Substitutions in a minibinder against A-type ATP synthase subunit F

The target was A-type ATP synthase subunit F, with the sequence MRVALVADFDTAIGFKLAGLKEVYAVTDGRQAEEVINKLTKNAEIGIIIITESLANQIRQYIKEKLYERLIPIIVEIPDKKWAPTAMEFIKDIVKRTIGIELLIG

The starting minibinder was GNEAAPVVIAALNRKTKIGVQVMILYKKKGDNWVPIYAKVFAAENISPSELVAQMRKDAKEFEKKFGKEFKKEAKEFIKQVEEIAKVLQ

Predicted structure:
């Protein structure tokens, strides 16, 4: 089972330097959807990490195509435009992840 | 410092037993929050207690390696892990 990340360039670089192998830098929701569509066809990808702003741009796609799947697990993280008080955002991300006991920090 | 934001996110699907932790330290650079540290742990067939044990290990390792420079952030990672542990267990 493998983990993929879909994010803006700066976030993607940080995770690549941290050793994540499946890292996809995208510029908008259209590119994110294209990458995720391909990733969901690979059964080895069990988890997709995505930045919140990209996830918001494709919220309908996530809701309609990904929420009922057992895999991959979609995990939303803060992105570079995050406000200094990150705690409320994290709690909100957790509420959006379907069928999975999730949280938090 | 006051320009750093430690974040721990965890997920566990109790049916598939797929679990993940994402541990990130963001640093503010200009108007943006940029990851300067990240650790991802993911496993199949993991129990809640095993996931929590791994999360505690990773937070403690961060404290050991970086706690001198990032003392507040290391304490916050540990705090967030314990909050998640209350939910998972």
């Amino acid at each position: 089972m493998r983990v993929a990340l879909v994010a803006d360039f700066d976030t993607a670089i940080g995770f690549k330097l941290a050793g994540l192998k499946e890292v996809y830098a995208v510029t908008d929701g259209r590119q994110a959807e294209e990458v995720i569509n391909k990733l969901t066809k690979n059964a080895e990808i069990g988890i997709i990490i995505i930045t919140e702003s990209l996830a918001n741009q494709i919220r309908q796609y996530i809701k309609e195509k990904l929420y009922e799947r057992l895999i991959p697990i979609i995990v939303e993280i803060p992105d570079k435009k995050w406000a200094p008080t990150a705690m409320e955002f994290i709690k909100d991300i957790v509420k959006r992840t379907i069928g999975i006991e999730l949280l938090i920090g | 410092g006051n320009e750093a934001a430690p974040v721990v996110i965890a997920a566990l699907n109790r049916k598939t037993k797929i679990g993940v932790q994402v541990m990130i330290l963001y640093k503010k650079k200009g108007d943006n929050w940029v990851p300067i540290y990240a650790k991802v742990f993911a496993a199949e067939n993991i129990s809640p207690s095993e996931l929590v044990a791994q999360m505690r290990k990773d937070a403690k390792e961060f404290e050991k390696k970086f706690g001198k420079e990032f003392k507040k952030e290391a304490k916050e990672f540990i705090k967030q892990v314990e909050e998640i542990a209350k939910v998972l267990q």

All structures and binding outcomes here were predicted from models rather than measured.

In round 1, with p.Glu44Leu in place, the binder was predicted to match the starting design, which served as the reference. Glu44, on the binder's third strand, had rested against target Met1 and hydrogen-bonded to its backbone. Leucine kept only the packing, so that bond appeared dispensable.

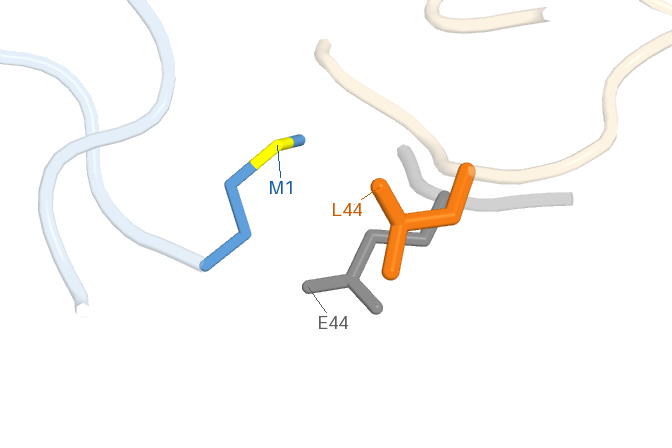
The p.Glu44Leu site beside target Met1, with the old side chain gray, the new one orange and target residues blue. These views use one predicted model apiece and draw its polar contacts as dashes; the text goes by what most predictions agree on, which may be fewer bonds.

In round 2, binding given p.Ile9Tyr, p.Glu76Leu and p.Gln80Asp was predicted to drop sharply. No reliable complex emerged. Ile9, on the binder's first strand, had touched target Ile77, while in its second helix Gln80 had touched target Gly105 and Glu76 had no steady partner. Tyrosine may have crowded the strand, but its effect was not isolated.

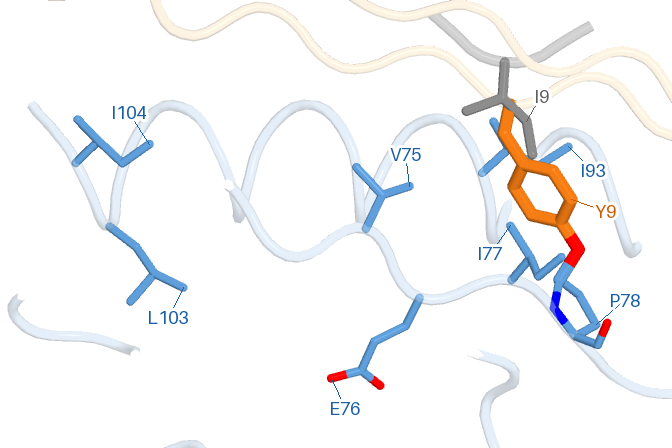
The p.Ile9Tyr site with target Val75, Ile77 and Pro78.

In round 3, there was reason to expect that p.Glu76Gln made binding neither stronger nor weaker. Neither side chain held a lasting target contact, which probably explained why removing the charge mattered little.

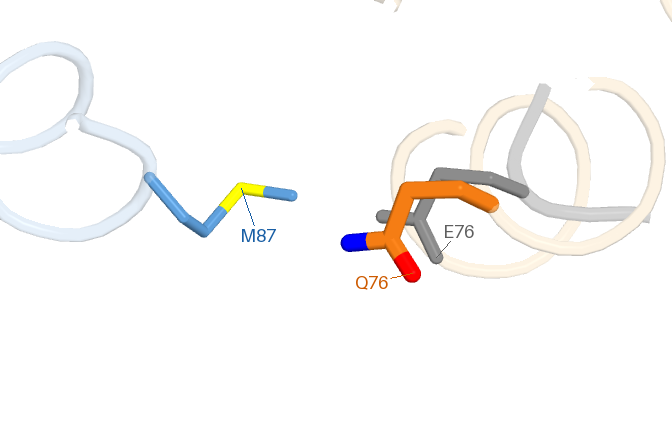
The p.Glu76Gln site near target Met87.

In round 4, with p.Asn13Leu, p.Ile84Leu and p.Leu88Val in place, the binder was predicted to fall far below the reference. Its placement became uncertain. Binder Asn13 had lain against target Ile100, binder Ile84 against target Leu103 and Ile104, and binder Leu88 had grazed target Glu101. All had therefore faced the target's C-terminal stretch, but none could be blamed alone.

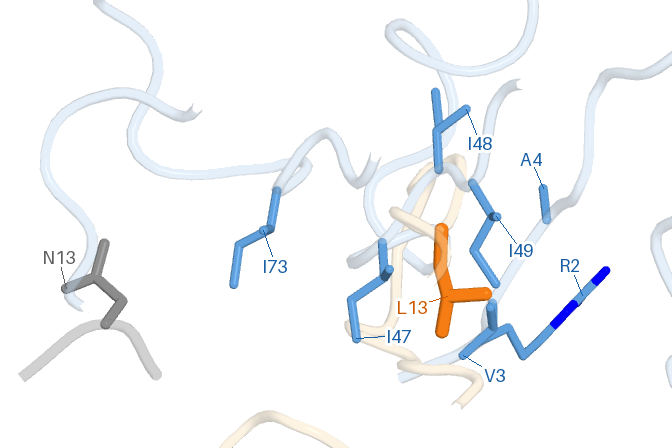
The p.Asn13Leu site, laid onto the earlier pose, with target Val3, Ile47 and Ile73.

In round 5, binding given p.Ile18Val, p.Ile24Val and p.Lys28Arg was predicted to drop. On the binder's second strand, Val18 kept target Ile47 and Ile73 and added Met1, whereas Val24 kept target Phe15 but lost Ile77. Position 28 stayed clear of the target. Shortening residue 24 plausibly left a hydrophobic gap.

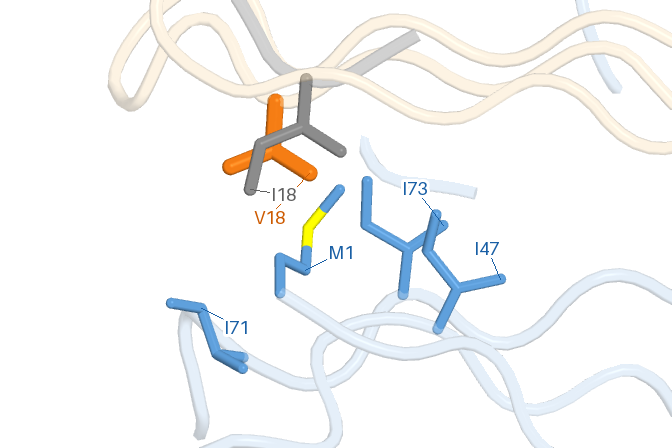
The p.Ile18Val site with target Met1, Ile47, Ile71 and Ile73.

In round 6, there was reason to expect that p.Ile9Trp, p.Pro35Val and p.Glu44Ala made binding much weaker. These binder positions had contacted target Ile77, Thr11 and Met1, respectively, and the variant could not be placed confidently. An aromatic ring at position 9 was again a suspect, though again not tested alone.

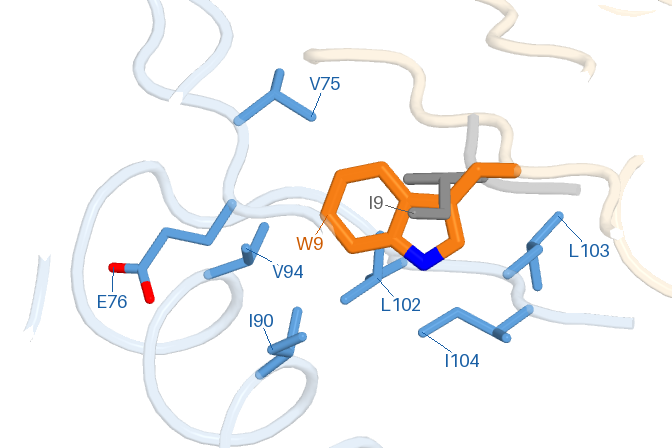
The p.Ile9Trp site with target Val75, Ile90 and Leu103.

In round 7, with p.Asn13Tyr, p.Trp33Asp and p.Val40Met in place, the binder was predicted to underperform the reference badly. No dependable pose was found. Binder Trp33 had packed against target Trp82 and Pro84, a role a small charged aspartate would fill poorly. Binder Val40 had nestled among target Val3, Phe15 and Ile49, where methionine may have been too long. The tyrosine, replacing a contact with target Ile100, could also have contributed.

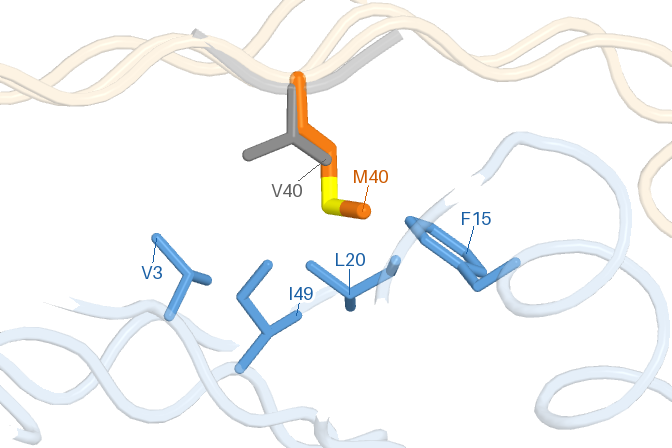
The p.Val40Met site, laid onto the earlier pose, with target Val3, Phe15, Leu20 and Ile49.

In round 8, binding given p.Ile24Tyr, p.Asn32Phe and p.Ala42Val was predicted to fall steeply. The modelled arrangement was unreliable. Each substitution added bulk at an existing contact: binder residue 24 against target Phe15 and Ile77, residue 32 against target Lys80, and residue 42 against target Met1. Phenylalanine also could not reproduce the asparagine's hydrogen bond to target Lys81.

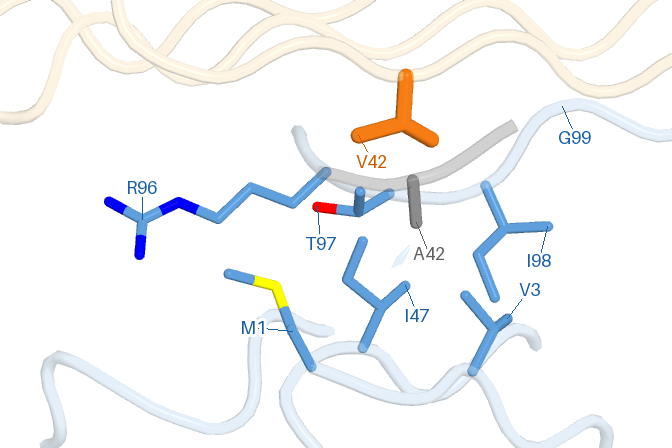
The p.Ala42Val site with target Met1, Val3 and Ile47.

In round 9, there was reason to expect that p.Ala11Lys made binding stronger, and this design became the reference. Ala11, on the binder's first strand, had touched target Ile100. The longer lysine hydrogen-bonded to the backbone of target Ile74, and the pose shifted. Binder Ala5 gained target Ala86, Phe89 and Ile90, while binder Trp33 lost its hydrogen bonds to target Lys80 and Trp82. The benefit may have come from the new bond, the repositioning or both.

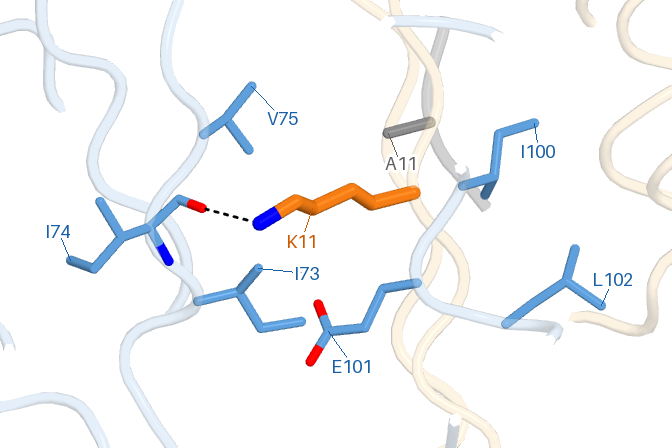
The p.Ala11Lys site with target Ile73, Ile74, Val75 and Ile100.

In round 10, with p.Ile18His in place, the binder was predicted to perform far worse than the reference. It no longer settled into a credible pose. Binder Ile18 had sat among target Met1, Ile47 and Ile73, a nonpolar patch that probably suited a flat, polar ring poorly.

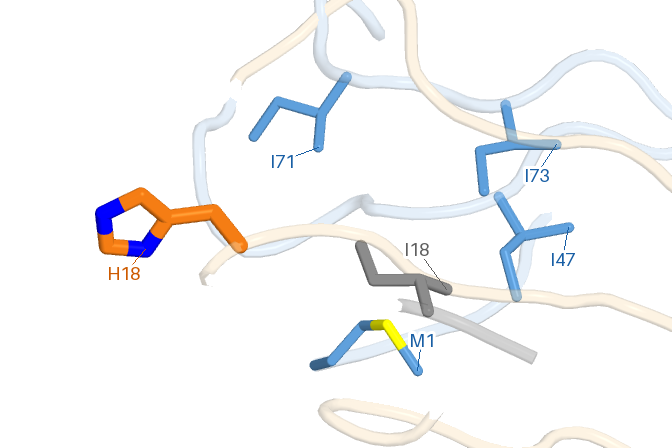
The p.Ile18His site, laid onto the earlier pose, with target Met1, Ile47, Ile71 and Ile73.

In round 11, binding given p.Leu12Tyr, p.Pro35Ile and p.Glu83Ile was predicted to rise, and all three were carried into the new reference. Binder position 12 had no steady partner before or after. Ile35, on the third strand, kept target Thr11 and added Phe15. In the binder's second helix, Glu83 had only brushed target Val94 and Ile98, whereas isoleucine packed against target Ile93. The pose shifted again, bringing binder Ile9 onto target Val75 and Arg96 and drawing binder Ala5 off the target helix. Replacing a charge beside that hydrophobic helix plausibly helped, but the credit could not be divided.

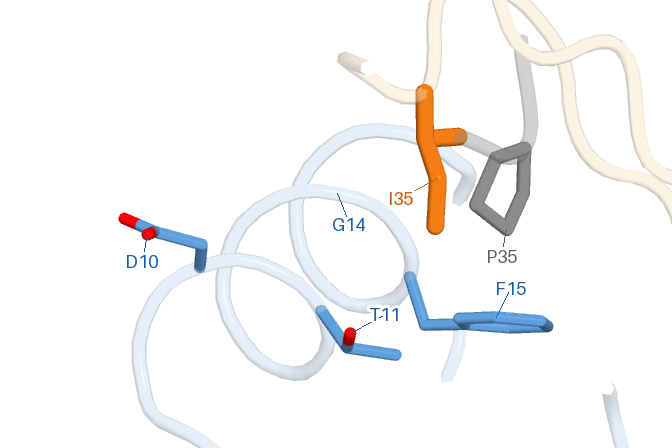
The p.Pro35Ile site with target Thr11, Gly14 and Phe15.

In round 12, there was reason to expect that p.Val7Tyr, p.Ala38Trp and p.Ala43Leu made binding far weaker. Binder Tyr7 kept target Pro78 and Trp82, reached Phe89 and hydrogen-bonded to the Trp82 backbone. Binder Trp38 extended from target Phe15 to Ala18 and Leu20, while Leu43 gave up a marginal contact with target Met1. Elsewhere, binder Lys11 lost target Ile73, and binder Asn13 and Lys15 lost target Leu70. The rings may have disturbed the sheet's fit despite their added contacts.

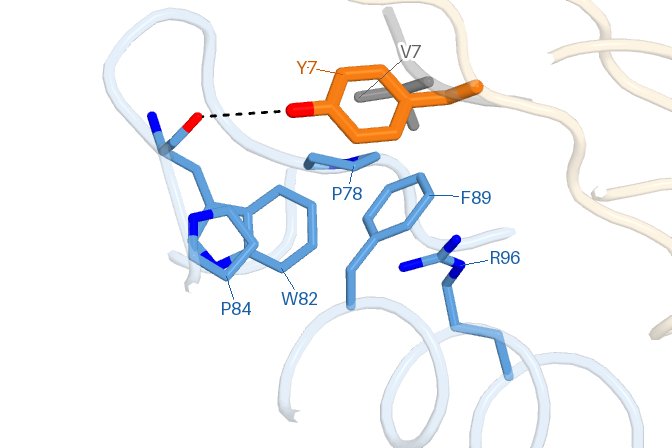
The p.Val7Tyr site with target Pro78, Trp82 and Phe89.

In round 13, with p.Ile78Lys in place, the binder was predicted to match the reference. This position in its second helix engaged the target in neither form, so the added charge apparently left the interface alone.

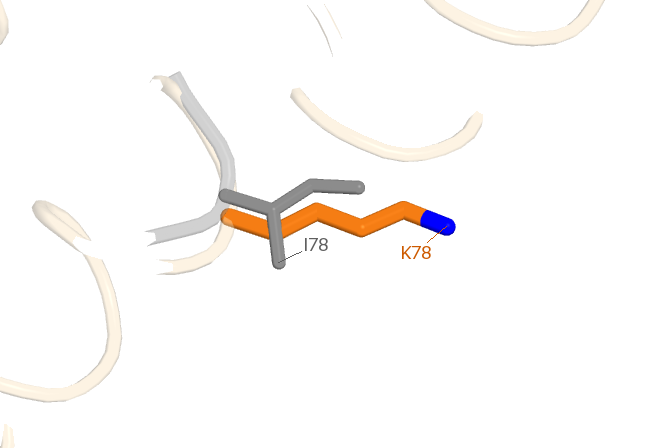
The p.Ile78Lys site, with no target residue near enough to draw.

In round 14, binding given p.Ala5Val, p.Ile9Val and p.Val22Ile was predicted to stay level. Binder residue 5 remained peripheral. Binder Val9 kept target Ile77 and Arg96 but lost Val75, which binder Ile22 picked up alongside target Phe15 and Ile49. One strand may have made up for what the other gave away.

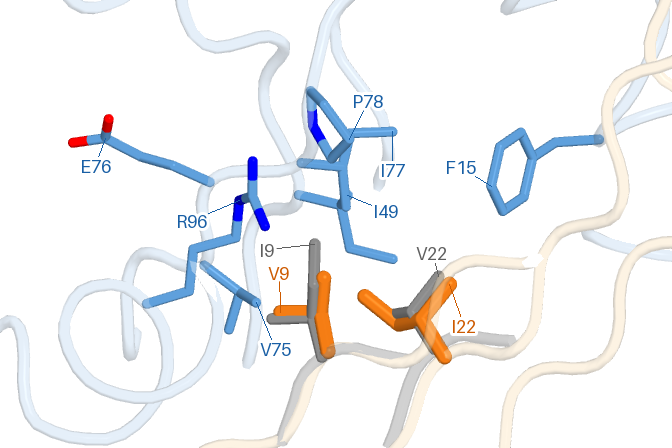
The p.Ile9Val and p.Val22Ile sites with target Phe15, Ile49, Val75 and Ile77.

In round 15, there was reason to expect that p.Val8Pro, p.Ile18Leu and p.Ile35Pro made binding weaker. Binder Pro8 lost a faint contact with target Arg96 and, lacking an amide hydrogen, may have disrupted the first strand. Binder Leu18 kept target Ile73 but traded Ile47 for Met1 and Ile71. The restored Pro35 still touched target Thr11 and Phe15, so those contacts did not require isoleucine.

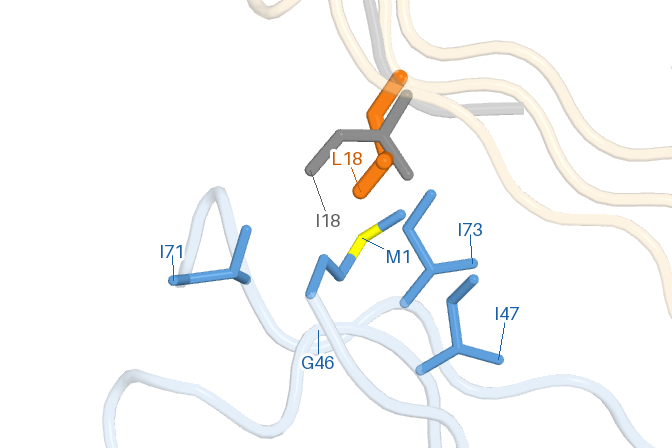
The p.Ile18Leu site with target Met1, Ile47, Ile71 and Ile73.

In round 16, with p.Asp31Glu in place, the binder was predicted to perform about as well as the reference. This binder loop residue kept its charge and had no consistent target partner at either length.

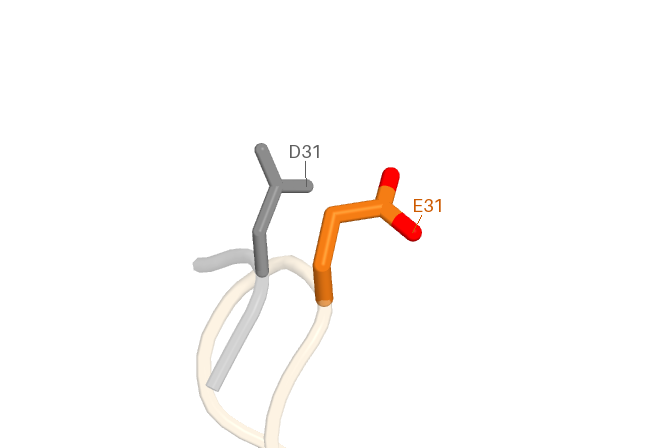
The p.Asp31Glu site, with no target residue in drawing range.

In round 17, binding given p.Ala5Val alone was predicted to hold steady. Valine turned a glancing contact with target Trp82 into packing, while binder Asn13 lost its hydrogen bond to target Leu70 and binder Glu76 left target Phe89. These changes apparently balanced or mattered little.

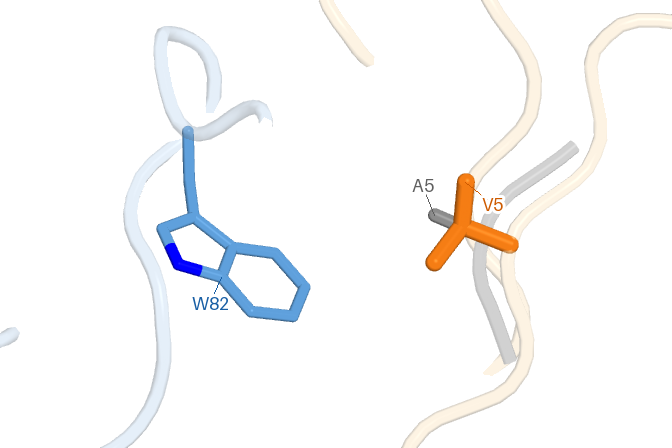
The p.Ala5Val site beside target Trp82.

In round 18, there was reason to expect that p.Ile24Trp made binding weaker. Tryptophan kept target Phe15 and Ile77 and added Pro78, but binder Ile9 lost target Val75 and binder Val40 lost target Val3. Together with the valine and tyrosine variants, this suggested a site sized for isoleucine.

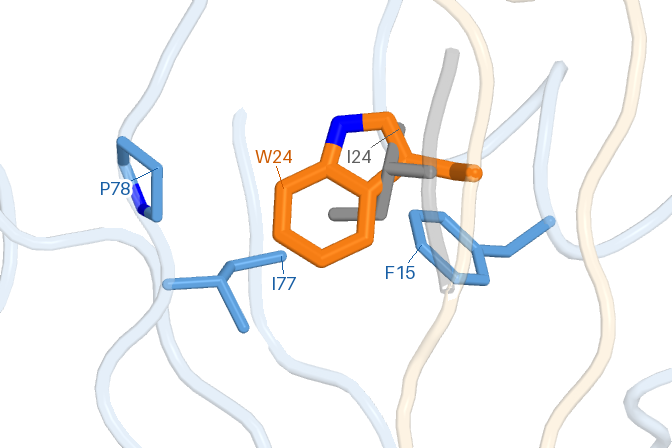
The p.Ile24Trp site with target Phe15, Ile77 and Pro78.

The best design was the round 11 reference, carrying p.Ala11Lys, p.Leu12Tyr, p.Pro35Ile and p.Glu83Ile. It had a confidently modelled interface and was predicted to bind far better than the starting design.

Its sequence was GNEAAPVVIAKYNRKTKIGVQVMILYKKKGDNWVIIYAKVFAAENISPSELVAQMRKDAKEFEKKFGKEFKKEAKEFIKQVEIIAKVLQ

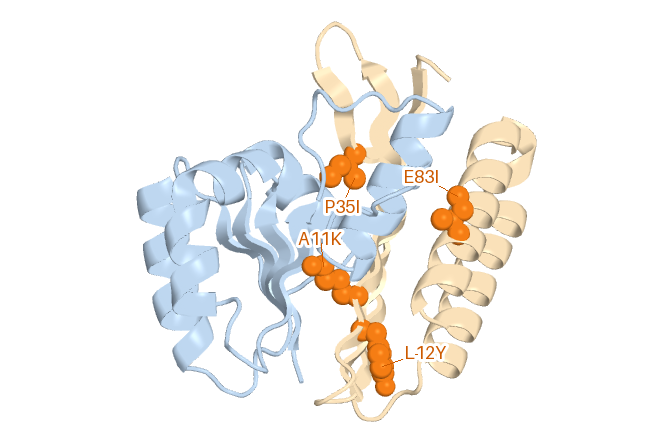
The final complex, with the target pale blue, the binder pale orange and side chains differing from the start as orange spheres.

Overall, the predictions favored a binder sheet of mostly aliphatic side chains over the target's hydrophobic face. Binder Ile18 and Val20 covered target Ile47, binder Val22 and Val40 met target Phe15 and Ile49, and binder Ile9 and Ile24 shared target Ile77. They also favored Lys11 reaching the backbone of target Ile74, and a nonpolar helix face, with binder Ile83, Ile84 and Val87 against target Ile93 and Val94. Binder positions 5, 31, 44, 76 and 78 tolerated the changes tried.

The clearest things to avoid were histidine at binder position 18 and tryptophan at 24, each unfavorable alone. Aromatic rings at 7, 9 or 38, proline at 8 and aspartate at 33 were suspect only from combined substitutions. Close fit appeared to count for more than added bulk.